Side-chain replacements in a minibinder against a DUF5615 protein

The target is a DUF5615 domain-containing protein from Bacteroidota.

Target sequence: MRFLVDAQLPTLLATWIREKGYEVVHTDDLPNKDETEDQEIRVYADINNCIVISKDADFYNSYILRNSPKKLLLISTGNIKNRQLLDLFRKNFSELVKLFSFYSLIEMNNTEIIAHE

Starting binder sequence: QPVDGLVIVLRFEKPGGTNLIRIEQLDPDTFVVTLVQDRIRPDGGVDSRVLDRRRIPRSELAAVLAEFQRRAAQ

The predicted pose of the binder on its target:
């Protein structure tokens, strides 16, 4: 299971996921770094079987309208500190991994994980 | 009292609304599973109705989820 962390999320999240034993890239690891277009992110993720992790509703809209990215974790927490973000991942990540075996669109806010059929 | 465990919502899109299953973990061995029916009113508001709610041990979770998933798909 492989992940792509979008540029709006911190590289420390990608580091944390990697420390859990998962392959992960951050947008900053791509050739165009933080200038990487959303379409390029979606194409990279779909070719490489990455679950896109993003706060950006444009990826949700593309998921619905274009069926890309094929798998999306949408972070809808609003403004939170990096520590709070990592705490949510520490609490929820093992369950998120299990859910991505059955679902392609999952949202995580401050209180809930929401899987969309 | 606030629930500190996992909260998972499974959403099932239907014509005229959404059915959902809410799974709340109270502790490692105890879950509350709720089947909710949301229907969109003509004015755009949402009528939300709890169809079933069960407090169950972990050993029953798979069976209750399978039942609620069948009902939510209807």

All the structures and changes in binding described here come from a computer model that predicts and judges interfaces, and none is measured.

The first step, L10T in the binder's first strand, is computed to be strongly unfavorable. In the starting design, which serves as the parent, L10 rests against target Y103. With threonine there, the model cannot place the binder reliably. Threonine is shorter and more polar than leucine, so it probably offers too little nonpolar surface to the tyrosine ring. L10 stays.

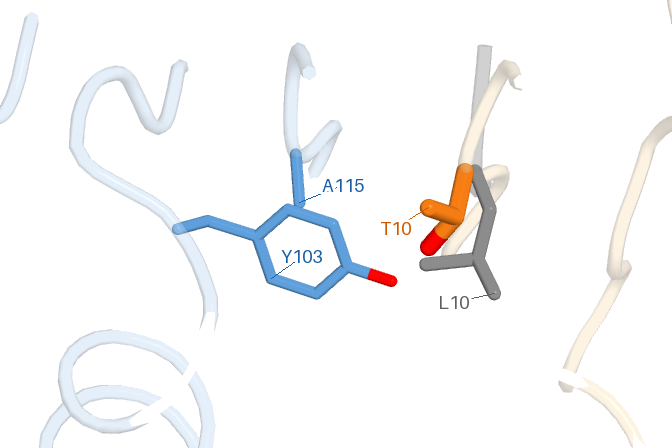
Binder replacement L10T near target Y103 and A115, with the old side chain in gray, the new one in orange and target residues in blue. The close-ups each come from a single predicted structure, whose polar contacts are dashed; some don't hold up in repeat predictions, and the text doesn't count them.

V7L, in the binder loop leading into that strand, is expected to hurt. V7 touches target E112, and its backbone hydrogen bonds to the backbone of target I113. The leucine variant has no dependable docked arrangement, so its contacts cannot be compared. A longer side chain may fit poorly where the chains draw together, and the parent keeps its valine.

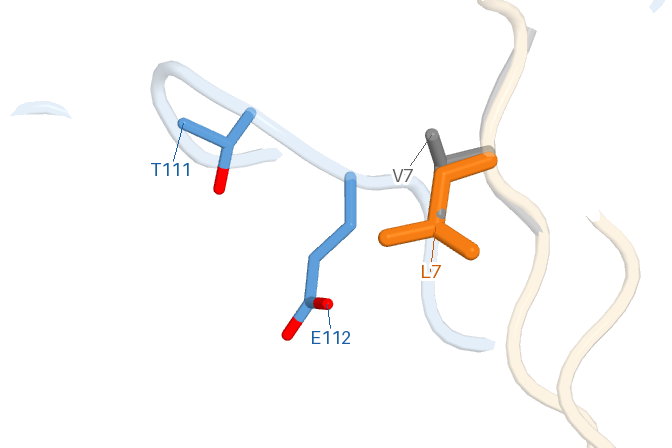
Binder replacement V7L beside target T111 and E112.

With I8Y in the first strand, the binder is much less likely to bind, by the model. I8 lies against E95 in a target helix, whereas the tyrosine variant cannot be positioned with any certainty. A plausible inference is that a large aromatic ring lacks room between strand and helix. The replacement is dropped.

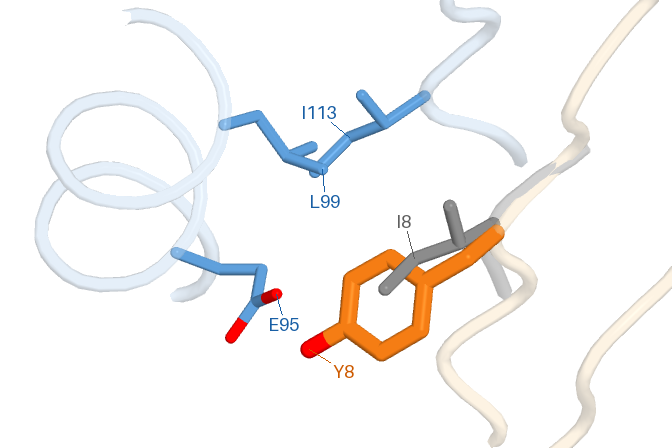
Binder replacement I8Y, laid onto the parent's pose, with target E95, L99 and I113.

The next step, A73R in the binder's helix, is computed to be favorable. Alanine makes no lasting contact with the target, but arginine reaches target E117, lies against it and forms a salt bridge. A long, positively charged side chain suits this acidic end of the target chain, and the new pairing probably accounts for the gain. The A73R variant becomes the parent.

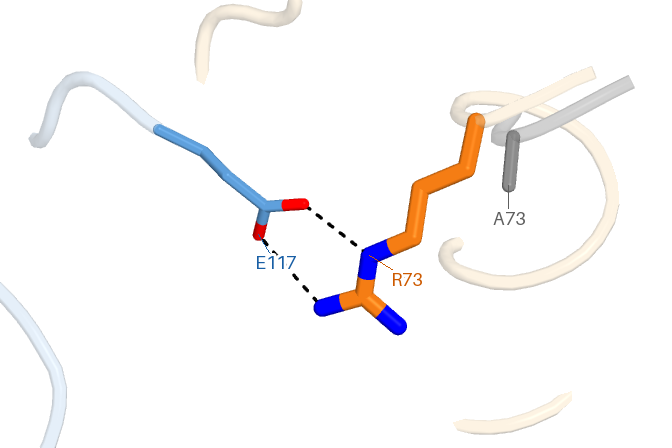
Binder replacement A73R with target E117.

T18A, in the binder's second strand, is expected to help. Neither threonine nor alanine holds a contact with the target, and the differences appear elsewhere. Binder L6 gains contact with target L88 and M108, and its backbone forms a hydrogen bond to target N92. Meanwhile, binder L6, V7 and R11 lose their packing against target E95, E112 and I114, respectively. The binder may be settling differently on the target, although the contacts do not show how position 18 would cause this. T18A joins A73R in the parent.

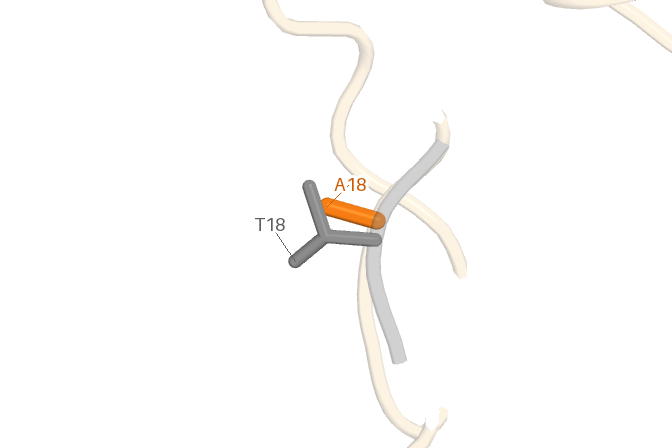
Binder replacement T18A, with no target residue close enough to be drawn.

The replacement V7H makes the design less likely to bind, by the model. In the current parent, the backbone of binder V7 hydrogen bonds to the backbones of target T111 and I113. Histidine retains only the bond to I113. The lost bond need not be the cause, since histidine, like leucine, is larger than valine and may simply suit this loop less well. The parent is unchanged.

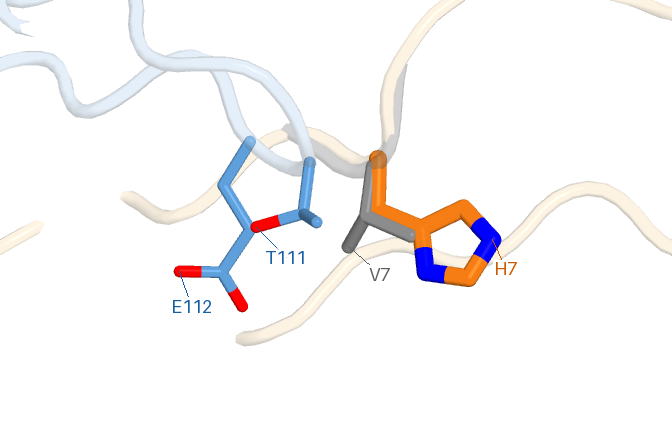
Binder replacement V7H beside target T111 and E112.

At the same binder position, V7P is computed to be favorable. Proline also keeps the backbone bond to target I113 and gives up the one to T111, so that loss alone cannot explain the histidine result. Binder L6 also loses its contact with target L88, and these changes offer no direct reason for a gain. Proline's ring restricts the backbone, however, and may hold the loop in a shape ready to pair with the target strand. V7P is carried forward with T18A and A73R.

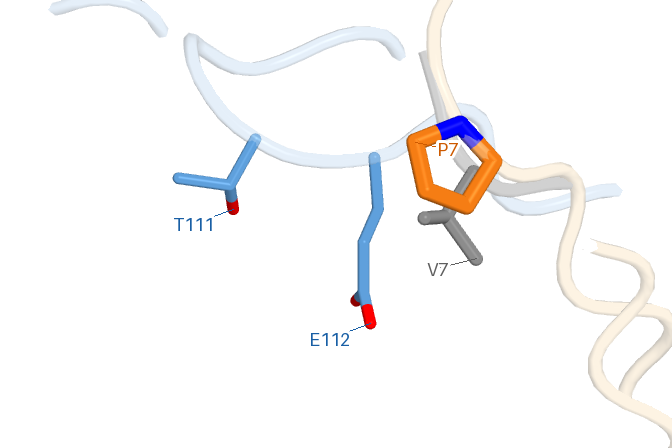
Binder replacement V7P beside target T111 and E112.

F12Y, in the binder's first strand, is computed to be about neutral. Both rings lie against target E117, and the added hydroxyl finds no new partner on the target. The position appears to accept either aromatic residue, and the parent retains phenylalanine.

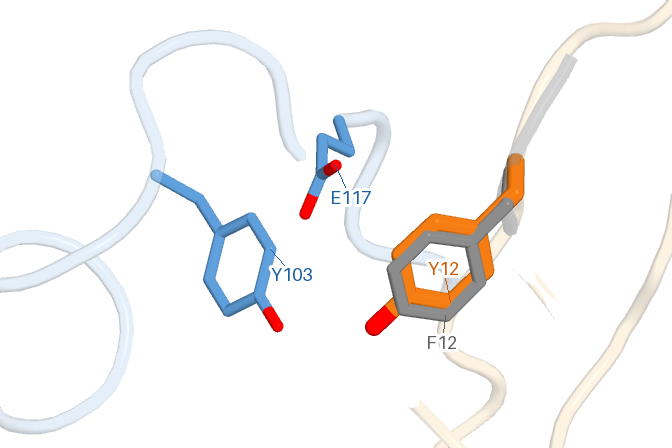
Binder replacement F12Y with target Y103 and E117.

The following step applies I8Y to the current parent, where it is expected to hurt greatly. Binder I8 now touches target L99. Tyrosine keeps that contact and also meets target E95 and I113. Touching more residues is not the same as fitting better: the ring probably crowds the space between the target's helix and strand, which isoleucine occupies comfortably. I8 is kept.

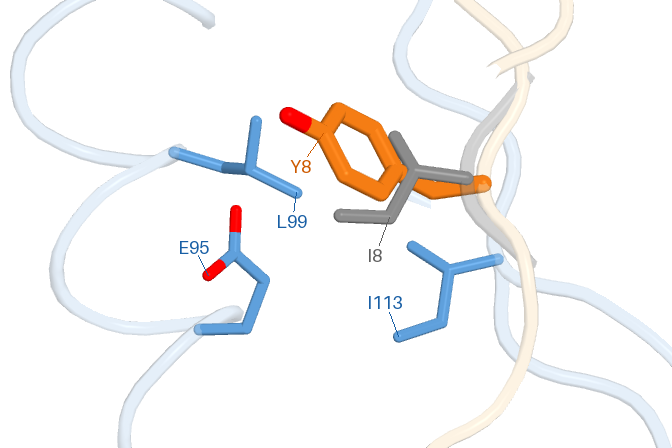
Binder replacement I8Y among target E95, L99 and I113.

With L6T in its loop, the binder is less likely to bind, by the model. L6 nestles among target N92, M108, T111, E112 and I113, with a hydrogen bond from its backbone to N92. Threonine also hydrogen bonds to N92, but its packing is limited to E112 and I113. In addition, binder D4 loses touch with target K91, and binder V9 with target E112. The short polar side chain seems to underfill the site, and it is not adopted.

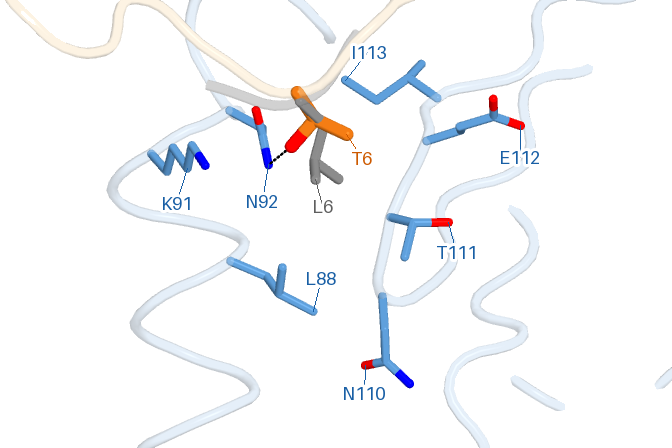
Binder replacement L6T with target L88, K91, N92 and N110 through I113.

V9I, in the binder's first strand, is expected to make little difference. Either residue lies across target E112 and I114 and pairs through its backbone with target I113 and A115. Valine and isoleucine both branch at the beta carbon and favor strands, which may be why they are interchangeable here. The parent keeps V9.

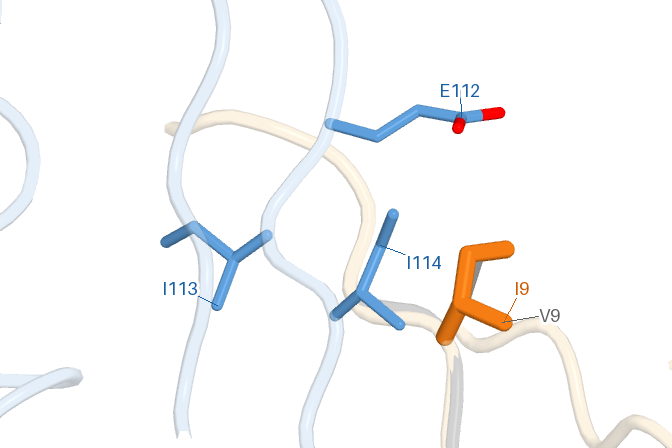
Binder replacement V9I against target E112, I113 and I114.

The step L6A is computed to be unfavorable. Alanine preserves the binder's backbone hydrogen bond to target N92 and still touches target E112 and I113, but leucine's packing against N92, M108 and T111 is gone. Since the hydrogen bond survives, the result suggests that the bulk of the leucine side chain contributes in its own right. L6 remains.

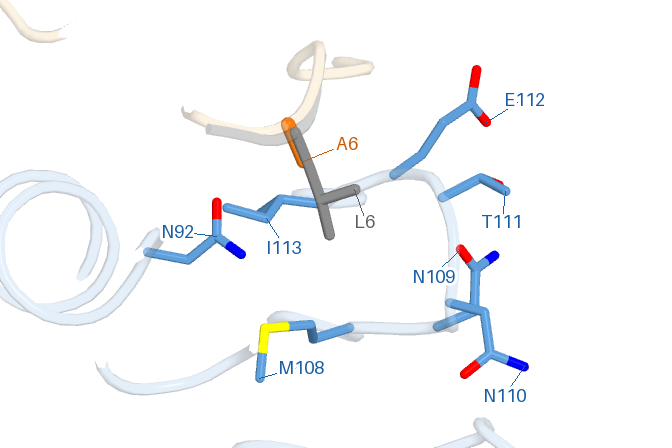
Binder replacement L6A with target N92 and M108 through I113.

E13A, in the binder's first strand, leaves the design about as likely to bind as before, by the model. The glutamate has no persistent contact with the target, and alanine only grazes target E117. Binder R73 regains close packing against E117, which in this parent it engages only through the salt bridge. These small shifts bring no clear advantage, so E13 stays.

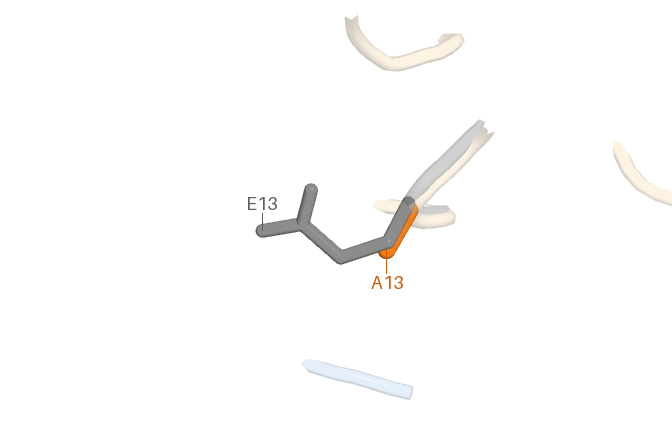
Binder replacement E13A, with no target residue near enough to be shown.

The replacement V9F is expected to hurt. Phenylalanine maintains valine's contacts with target E112 and I114, along with the backbone bonds to target I113 and A115. Elsewhere, binder I8 comes to touch target I113 and binder Q69 hydrogen bonds to target Y103, but the salt bridge from binder R22 to target E112 disappears. The large ring may disturb that charged pair, which isoleucine leaves intact, at a cost that the new contacts do not repay. Valine is retained.

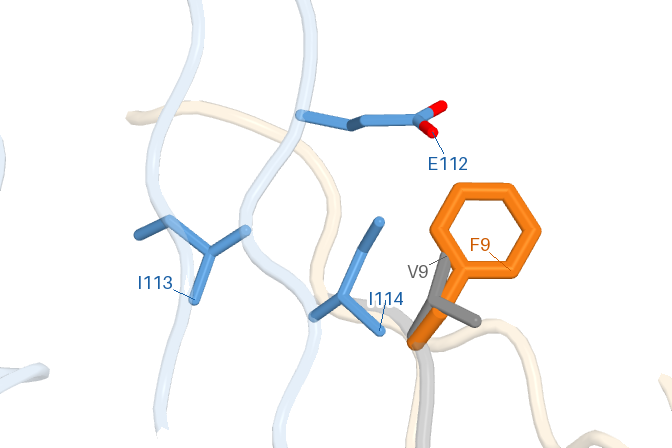
Binder replacement V9F against target E112, I113 and I114.

In the binder's loop, L6K is computed to be unfavorable. Lysine keeps the backbone bond to target N92, although it no longer packs against that residue. It runs along target M108 and N110 through I113 and adds hydrogen bonds to the backbones of N109 and N110, while binder R11 regains contact with target I114. Partly burying a charge may cost more than those bonds return. Together with the threonine and alanine results, this points to a site that prefers a side chain both sizable and nonpolar, and leucine stays.

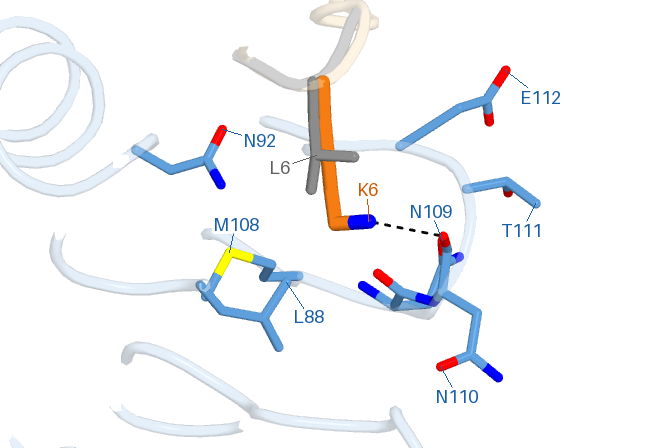
Binder replacement L6K with target L88, N92 and M108 through E112.

With I8W, the binder is far less likely to bind, by the model. Where isoleucine meets only target L99, tryptophan presses on E95, L99 and I113, as tyrosine does. Binder P2 gains contact with target E95 and binder D4 loses contact with target K91, suggesting that the start of the chain shifts to accommodate the ring. Crowding is again the likely explanation, and the replacement is discarded.

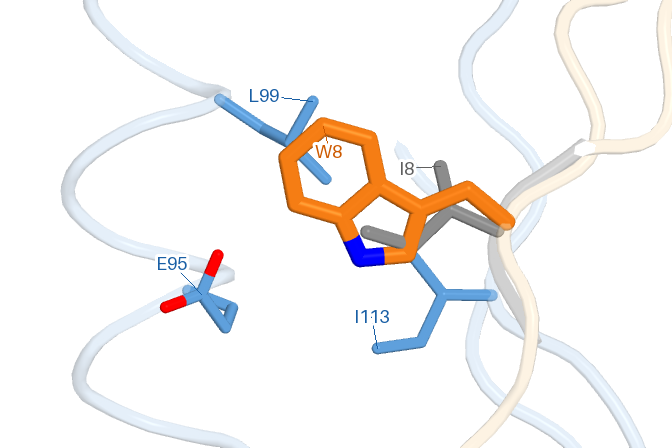
Binder replacement I8W among target E95, L99 and I113.

The best design overall carries V7P, T18A and A73R. By the model, it is far more likely to bind than the starting design, and its interface is predicted with confidence.

Final binder sequence: QPVDGLPIVLRFEKPGGANLIRIEQLDPDTFVVTLVQDRIRPDGGVDSRVLDRRRIPRSELAAVLAEFQRRARQ

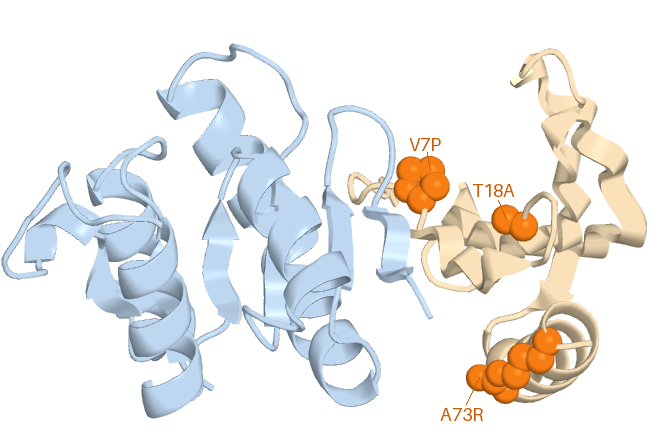
The whole final complex, with the target in pale blue, the binder in pale orange and the changed side chains P7, A18 and R73 as orange spheres.

Against this target, the predictions favor a binder whose backbone at positions 7, 9 and 11 pairs with target I113, A115 and E117, supported by nonpolar side chains of suitable size. On the binder, that means leucine at 6 to fill the site around target N92 and M108, isoleucine at 8 against target L99, and leucine at 10 against target Y103. Binder position 9 accepts valine or isoleucine, position 12 accepts phenylalanine or tyrosine, and proline fares best of the residues tried at 7. Around this core, binder arginines at 22 and 73 pair with target E112 and E117, while alanine at 18 seems to help indirectly.

The predictions disfavor large aromatic rings at binder position 8 and threonine at 10 most strongly. They also argue against small or charged residues at 6, leucine or histidine at 7, and phenylalanine at 9. At positions 6, 8 and 9, they favor an aliphatic side chain that fits its site, even when a bulkier or charged one adds contacts.